A helical minibinder against a fungal glucanase

The surface this binder covers is made of short helices and the loops between them. It mixes greasy side chains, including a methionine, a proline and a leucine, with polar groups, several aspartates and an arginine. It belongs to the dienelactone hydrolase endo-1,3,1,4-beta-D-glucanase of Exidia glandulosa HHB12029, and the sequence used may be one domain of that protein.

Target sequence: MSLCKDCLVTARHEGTPAGGFQQIGGIDTYVSLPPAGTEYAKDKAVLFLTDVFGPRALHAQLLADDYARAGYQVYVPDYLNNDPVTEEMRATPGFDIMTDWGPRHTQAHTQPILDKVIDALRSERGIKTFGCTGYCFGGRYGVDLALSNTVASSVIAHPGLVTLDDFIALRKVSAAKFMIVSCEDDFSFGLELQAQVDEALNGWPNYERKFWKGCRHGFAVRADPKDDVARTAKEEAFGATVEWFKKTL

Starting binder, 69 residues: MRRRGRREFLEAAREFLRRYRAGRATREDFREMRRAFREAGLSDQAYWAVIDRADSESYERILERALRR

The two are predicted to dock like this:
């Protein structure tokens, strides 16, 4: 299998988003705030770093709303430059995400967009402390934000585009608290790489990894709600992430 | 499973990265480089991680990442 099929697999989600889009730093950003009457830290924010489907995908909006209900201001930047992987692309015969989409969404294309949103949140919205949660494609940026010490806490789930060297560097330069949500069947973050990362970060007090047996890449962000096993695992991963943020943000 | 030699792979990868940074890499160049990764026994993940960093890291570091797996 030469295609990243789990990167392209989605399931139909249902629900009404609680948040909405705003321009932040000139970038379309889905914003979800705690419900009215909820006490929360006004100077803290969670950056939700999407998979390849972007902030207009219902699965991303609903999960961002879940973090908001847990008491966090949640910002979901369109760091894909209004160019997410679409249904039409996926239906196109011979579409290959790594050749046909990936070159337009490298670090050099993506990070400057994310920087604009972060700078505006600091200067215009009074945010002083950031956490982030990154899924698949967004996992790479959860690592980068930790490497730059931009976030105090980073959670990445079934990350794509990461290498062992990233984690070796993380231990050397980052003060961020860092958690990995991982699973058994993940071609982008396989069992061997998981073990190598555990070895490289062994004894580092900032680091934790959690593991879901029987789950596949994408489970934490876009698990099929009608698959009870996958849905339960997604809920558990969300809970672990919130518990992490309670300790680290 | 016929593997491309390490030296051949490294030469192909360096030439691709030069074309890419000069703005001259075509869609066929990307496809050929992906095939070269497979022939060298490297995963599609390794290929994507290299492309993701092609603008921002030295050739030596990019290629070391690709071969470390």
């Amino acid at each position: 299998m030469s295609l990243c099929k789990d990167c392209l697999v989605t399931a139909r989600h249902e629900g009404t988003p609680a948040g909405g889009f705003q321009q932040i730093g000139g970038i379309d950003t889905y914003v979800s705030l705690p419900p009215a009457g909820t006490e929360y830290a006004k100077d803290k924010a969670v950056l939700f770093l999407t998979d390849v489907f972007g902030p207009r995908a219902l699965h991303a909006q609903l999960l961002a709303d879940d973090y908001a209900r847990a008491g966090y201001q949640v910002y979901v930047p369109d760091y894909l430059n209004n160019d997410p992987v679409t249904e039409e692309m996926r239906a196109t015969p011979g579409f290959d995400i790594m050749t046909d989409w990936g070159p337009r969404h490298t670090q050099a294309h993506t990070q400057p967009i994310l920087d604009k949103v972060i700078d505006a949140l600091r200067s215009e919205r009074g945010i002083k402390t950031f956490g982030c949660t990154g899924y698949c494609f967004g996992g790479r940026y959860g690592v980068d934000l930790a490497l730059s010490n931009t976030v105090a806490s980073s959670v990445i789930a079934h990350p794509g585009l990461v290498t062992l060297d990233d984690f070796i560097a993380l231990r050397k330069v980052s003060a961020a608290k860092f958690m990995i949500v991982s699973c058994e069947d993940d071609f982008s973050f396989g069992l061997e790489l998981q073990a190598q990362v555990d070895e490289a970060l062994n004894g580092w007090p900032n680091y934790e990894r959690k593991f879901w047996k029987g789950c596949r890449h994408g489970f934490a962000v876009r698990a099929d709600p009608k698959d009870d096993v996958a849905r339960t695992a997604k809920e558990e991963a969300f809970g672990a992430t919130v518990e992490w943020f309670k300790k680290t943000l | 499973m016929r593997r491309r030699g390490r030296r051949e792979f490294l030469e192909a990868a360096r030439e691709f990265l030069r074309r890419y940074r000069a703005g001259r890499a075509t869609r066929e160049d990307f496809r050929e480089m992906r095939r070269a990764f497979r022939e060298a026994g490297l995963s599609d993940q390794a290929y994507w991680a290299v492309i993701d960093r092609a603008d921002s890291e030295s050739y030596e570091r990019i290629l070391e990442r690709a071969l470390r797996r």

Every structure here is a prediction, and every binding outcome is inferred from those structures, with nothing measured. Each mutant carries one substitution in the binder and is compared with the baseline, the best design up to that point.

Ser58Glu is expected to be a much weaker binder than the starting design. Ser58 lies in a binder loop with no lasting contact to the target, yet with glutamate there the complex cannot be modelled reliably. The contacts offer no explanation, and serine stays.

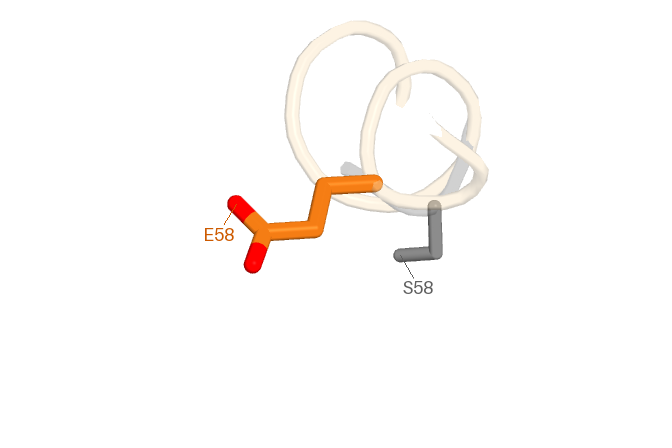
Ser58Glu, with no target residue near enough to draw; in these close-ups the old side chain is gray, the new one orange and target residues blue. Dashes in these pictures mark polar contacts in a single prediction; only those that persist from model to model count as bonds in the text.

Tyr47Leu is computed to be favorable and becomes the baseline. Both side chains rest against the target's Met98 from the binder's third helix. With leucine, the binder's Ile51 also reaches Met98 and its Tyr20 meets the target's Pro103, although some packing by binder residues Phe30, Asp44 and Asp52 is lost. The smaller, aliphatic side chain may let the helix settle more comfortably around the methionine.

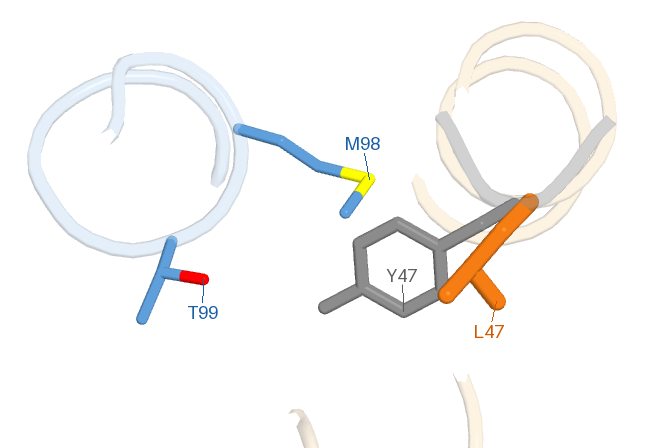
Tyr47Leu beside the target's Met98 and Thr99.

Tyr20His scores level with the baseline. In the binder's first helix, histidine lies against the target's Pro103 just as tyrosine does, so either ring appears adequate. Tyrosine is retained.

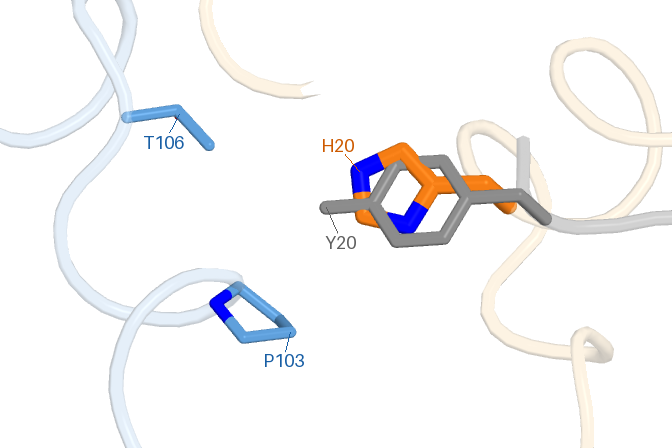
Tyr20His with the target's Pro103 and Thr106.

Phe30Thr is a predicted loss and is dropped. Phe30, in the binder's second helix, leans on the target's Thr99, whereas threonine only grazes that residue and Met98. It is probably too short to fill the space the ring occupies.

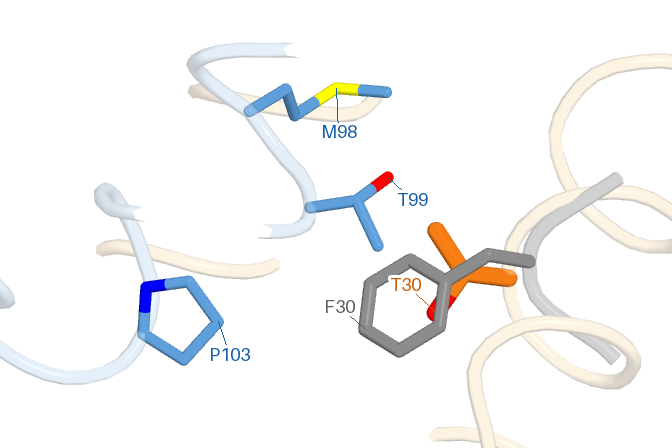
Phe30Thr near the target's Met98, Thr99 and Pro103.

Asp52Asn is expected to be a stronger binder and is carried forward. Asp52, in the third helix, forms a salt bridge with the target's Arg140. Asparagine gives that up, but keeps the backbone hydrogen bond to Gln107 and the packing on Thr106, while adding a hydrogen bond to Tyr141 and contact with Leu161. Next door, the binder's Arg53 switches its salt bridge from the target's Asp166 to Asp144. A neutral amide, which can donate as well as accept hydrogen bonds, may suit this site better than a charge that is costly to pull out of water.

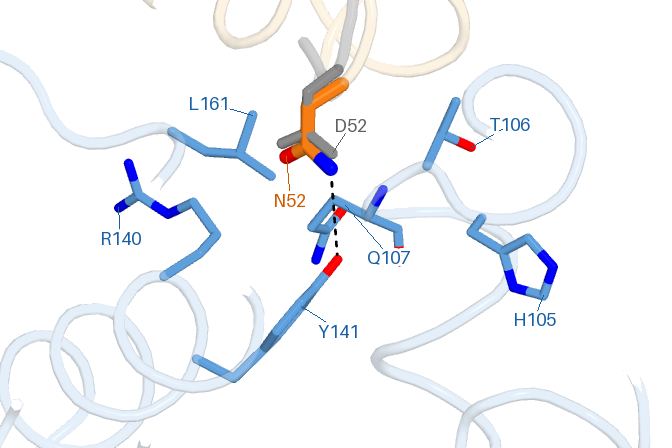
Asp52Asn among the target's His105, Thr106, Gln107, Arg140, Tyr141 and Leu161.

Arg4Tyr makes no real difference to predicted binding and is not kept. Neither side chain at this first-helix position holds a contact with the target.

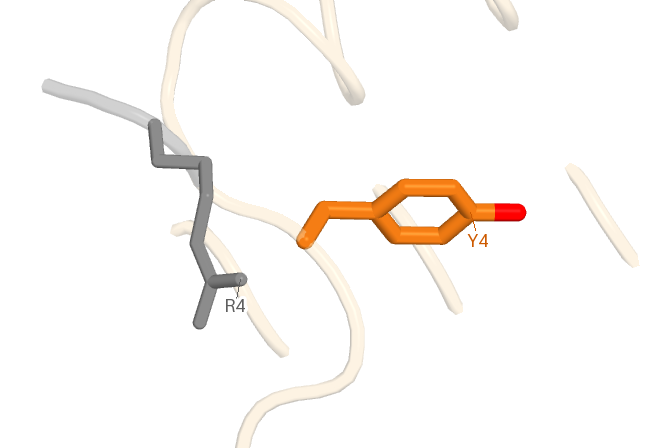
Arg4Tyr, with the old binder overlaid on the new pose and no target residue close enough to draw.

Arg27Tyr scores far below the baseline. From the second helix, Arg27 makes a salt bridge with the target's Asp100 and a hydrogen bond to the backbone of Gly94. Tyrosine keeps neither and finds no stable partner of its own. The long, positively charged side chain appears to anchor this part of the binder, and it stays.

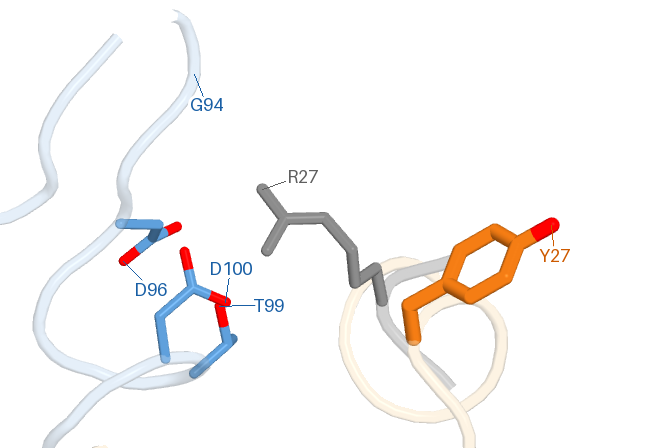
Arg27Tyr with the target's Gly94, Asp96, Thr99 and Asp100.

Arg34Ile is computed to be strongly unfavorable and is discarded. Arg34, further along the same helix, pairs with the target's Asp96. With isoleucine no dependable binding arrangement emerges, so the new contacts are unknown, but removing the aspartate's charged partner is a likely cause.

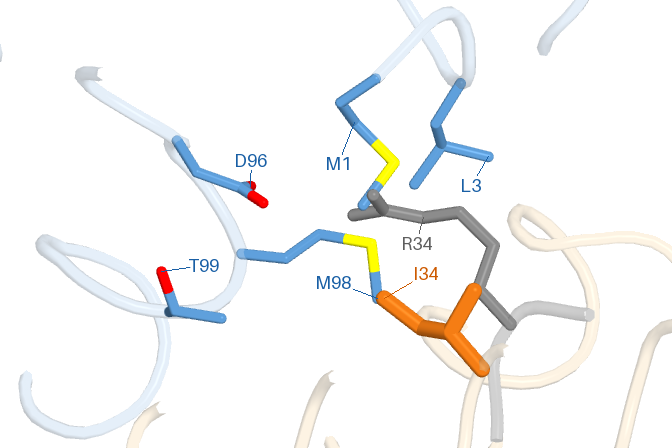
Arg34Ile with the target's Met1, Leu3, Asp96, Met98 and Thr99.

Arg53Gln is expected to be a weaker binder, so arginine remains. Arg53 sits close to the like-charged Arg140 of the target, but it also lies against Gln107 and forms a salt bridge with Asp144. Glutamine only brushes Gln107 and Arg140, and the hydrogen bond from the binder's Asn52 to the target's Tyr141 disappears too. The arginine's contacts seem to outweigh any repulsion.

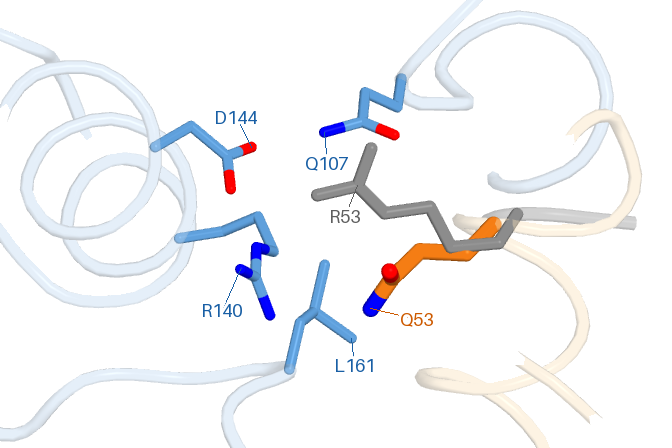
Arg53Gln with the target's Gln107, Arg140, Asp144 and Leu161.

Leu47Glu brings a predicted loss and is set aside. Glutamate still touches the target's Met98, so the difference probably lies in the chemistry of the contact. A carboxylate beside a methionine sheds water without gaining a countercharge.

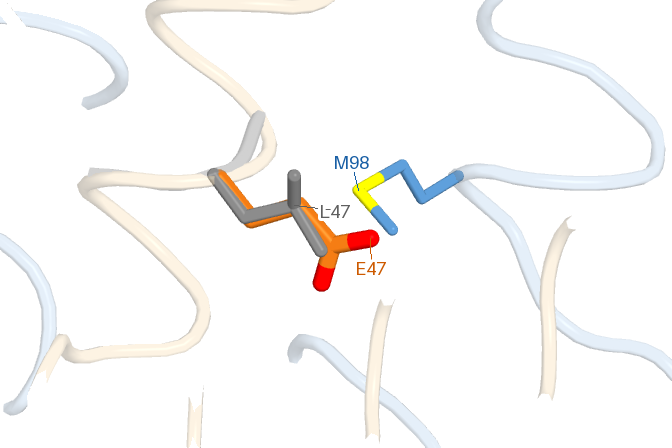
Leu47Glu beside the target's Met98.

Tyr20Phe scores above the baseline and replaces it. Phenylalanine keeps the contact with the target's Pro103 and extends it to Thr106, while the binder's Ser56 gains a hydrogen bond to the target's Gln107. Tyrosine and histidine both carry polar atoms, and a wholly nonpolar ring may nestle more easily against this patch.

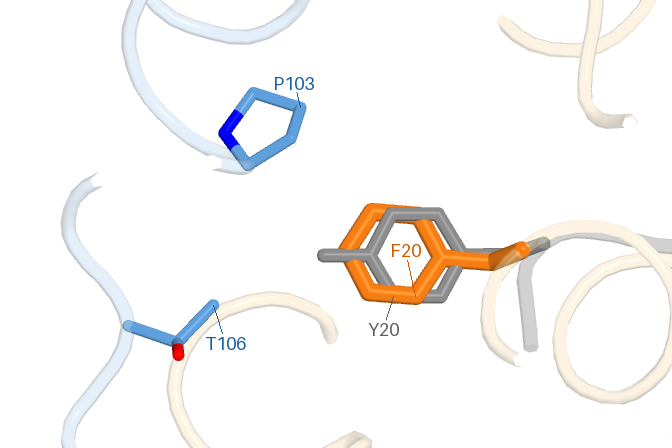
Tyr20Phe with the target's Pro103 and Thr106.

Arg34Lys is computed to be neutral, and the baseline keeps arginine. Lysine preserves the salt bridge to the target's Asp96 and also lies against Met98. Taken with the isoleucine mutant, this suggests that the position needs a positive charge on a long side chain, and that either basic residue will serve.

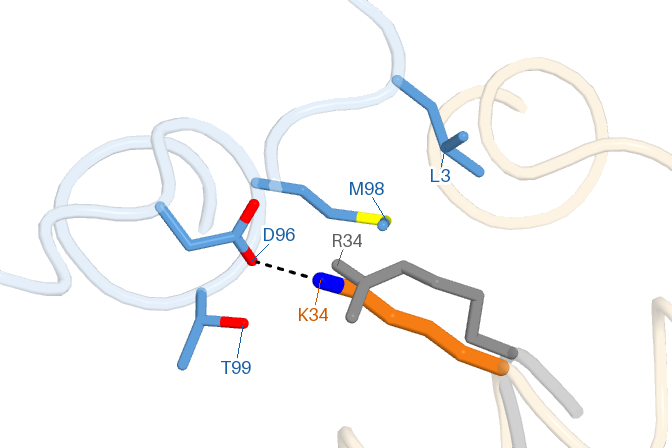
Arg34Lys with the target's Leu3, Asp96, Met98 and Thr99.

Leu47Tyr, which restores the starting residue, is a large predicted loss. Tyrosine still meets the target's Met98, but the binder's Ile51 no longer does, and the binder's Gln45 loses its hydrogen bond to the backbone of the target's Leu161. The old contacts of the binder's Phe30 and Asp44 return without making up for it. The bulky ring again seems to change how the helix sits, and leucine stays.

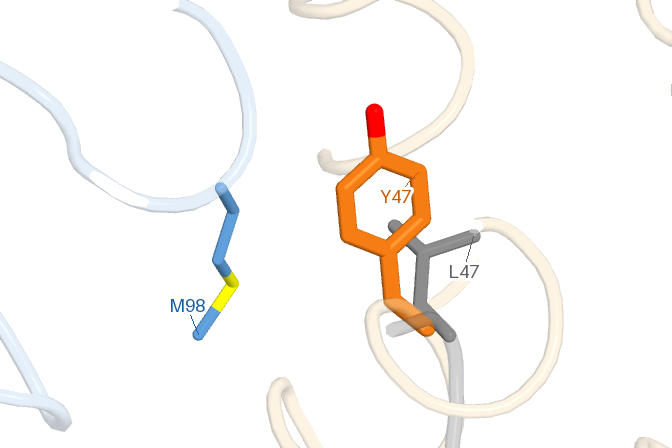
Leu47Tyr beside the target's Met98.

Ile51Val leaves predicted binding about where it was and is not adopted. Ile51, one helical turn from the binder's Leu47, rests on the target's Met98. The shorter valine loses that contact and only skims Thr106, which suggests that this bit of packing is dispensable.

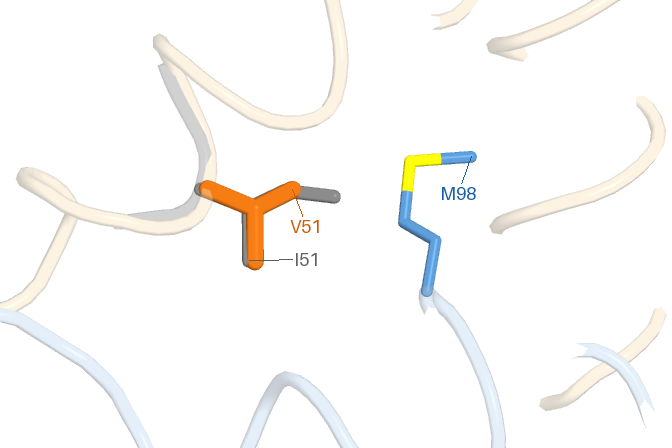
Ile51Val beside the target's Met98.

Ala40Met scores on a par with the baseline, which keeps alanine. Neither residue engages the target from this spot in the second helix. Contacts elsewhere come and go, with no apparent net effect.

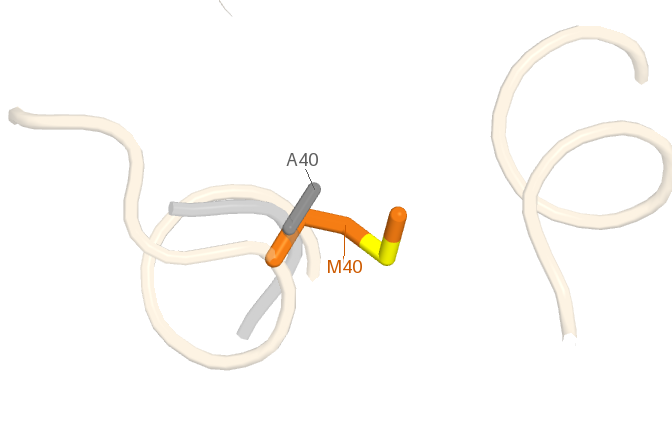
Ala40Met, with no target residue within drawing distance.

Asn52Ile is computed to be unfavorable and is dropped. Isoleucine keeps the backbone hydrogen bond to the target's Gln107 and presses against Thr106, Arg140, Tyr141 and Leu161, but it cannot make asparagine's hydrogen bond to Tyr141. The extra packing apparently does not repay the loss of a polar partner in this partly polar site.

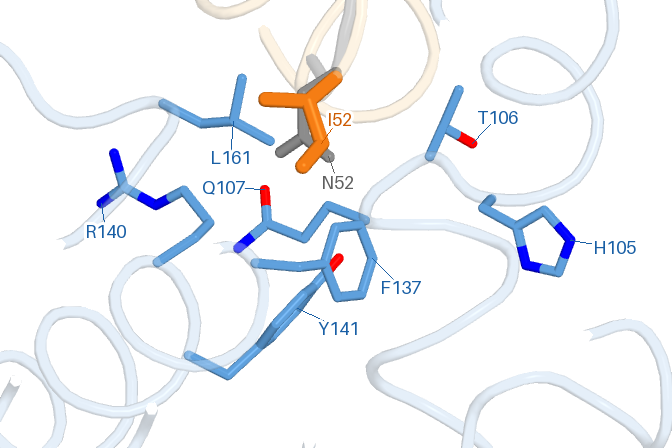
Asn52Ile among the target's His105, Thr106, Gln107, Phe137, Arg140, Tyr141 and Leu161.

Asn52Tyr is expected to bind about as well as the baseline, so asparagine stays. Tyrosine packs against the same target residues as isoleucine, along with Gln107, and keeps the backbone bond. It also forms a hydrogen bond to the target's Asp144, which may stand in for the one lost at Tyr141. The site evidently has room for a large residue, and seems to prefer an uncharged one that can donate a hydrogen bond.

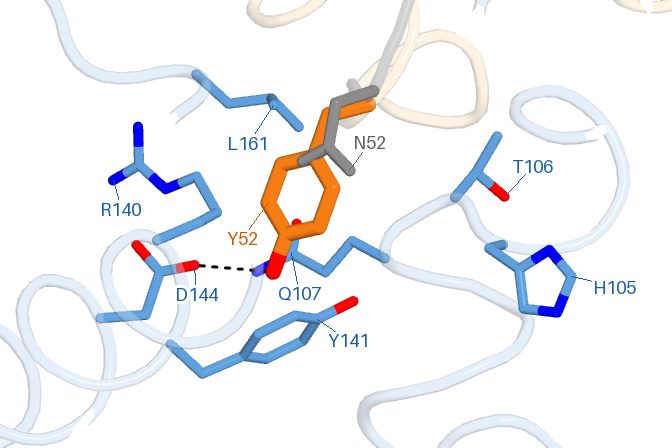
Asn52Tyr among the target's His105, Thr106, Gln107, Arg140, Tyr141, Asp144 and Leu161.

The best design overall combines Tyr47Leu, Asp52Asn and Tyr20Phe. It scores far above the starting binder, and its interface is predicted with confidence.

Final binder: MRRRGRREFLEAAREFLRRFRAGRATREDFREMRRAFREAGLSDQALWAVINRADSESYERILERALRR

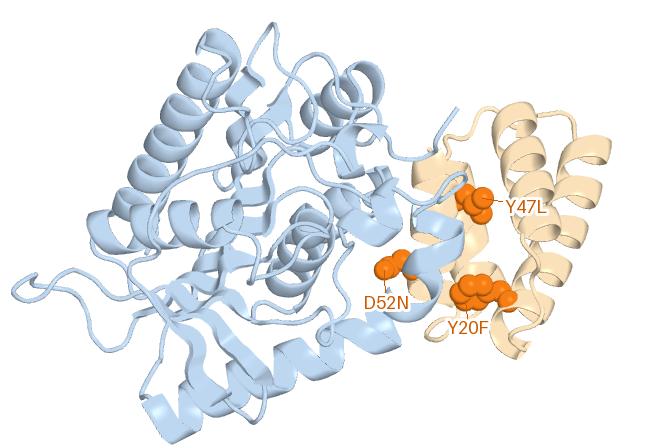
The final complex, with the target in pale blue, the binder in pale orange and the side chains that differ from the start as orange spheres.

For this target, the predictions favor nonpolar packing backed by well-placed charges. The target's Met98 is best met by leucine at binder position 47, and its Pro103 and Thr106 by phenylalanine at position 20. Phe30 supplies useful bulk against the target's Thr99, while position 51 accepts isoleucine or valine. The binder's Trp48 lies against the target's Cys4, Ile97, Met98, Trp101 and Leu161 and looks central, although no mutant tests it.

Among the polar positions, the predictions favor arginine at 27 for the target's Asp100 and Gly94, arginine or lysine at 34 for its Asp96, and arginine at 53 for its Asp144. Position 52 does best with a neutral hydrogen-bond donor, either asparagine or tyrosine. The changes tried at positions 4 and 40, which lack steady target contacts, bring no predicted benefit.

The choices predicted to weaken binding, and so to avoid, are uncharged replacements for those interface arginines, tyrosine or glutamate at 47, a small residue such as threonine at 30, aspartate or isoleucine at 52, and glutamate at 58, whose cost the contacts leave unexplained.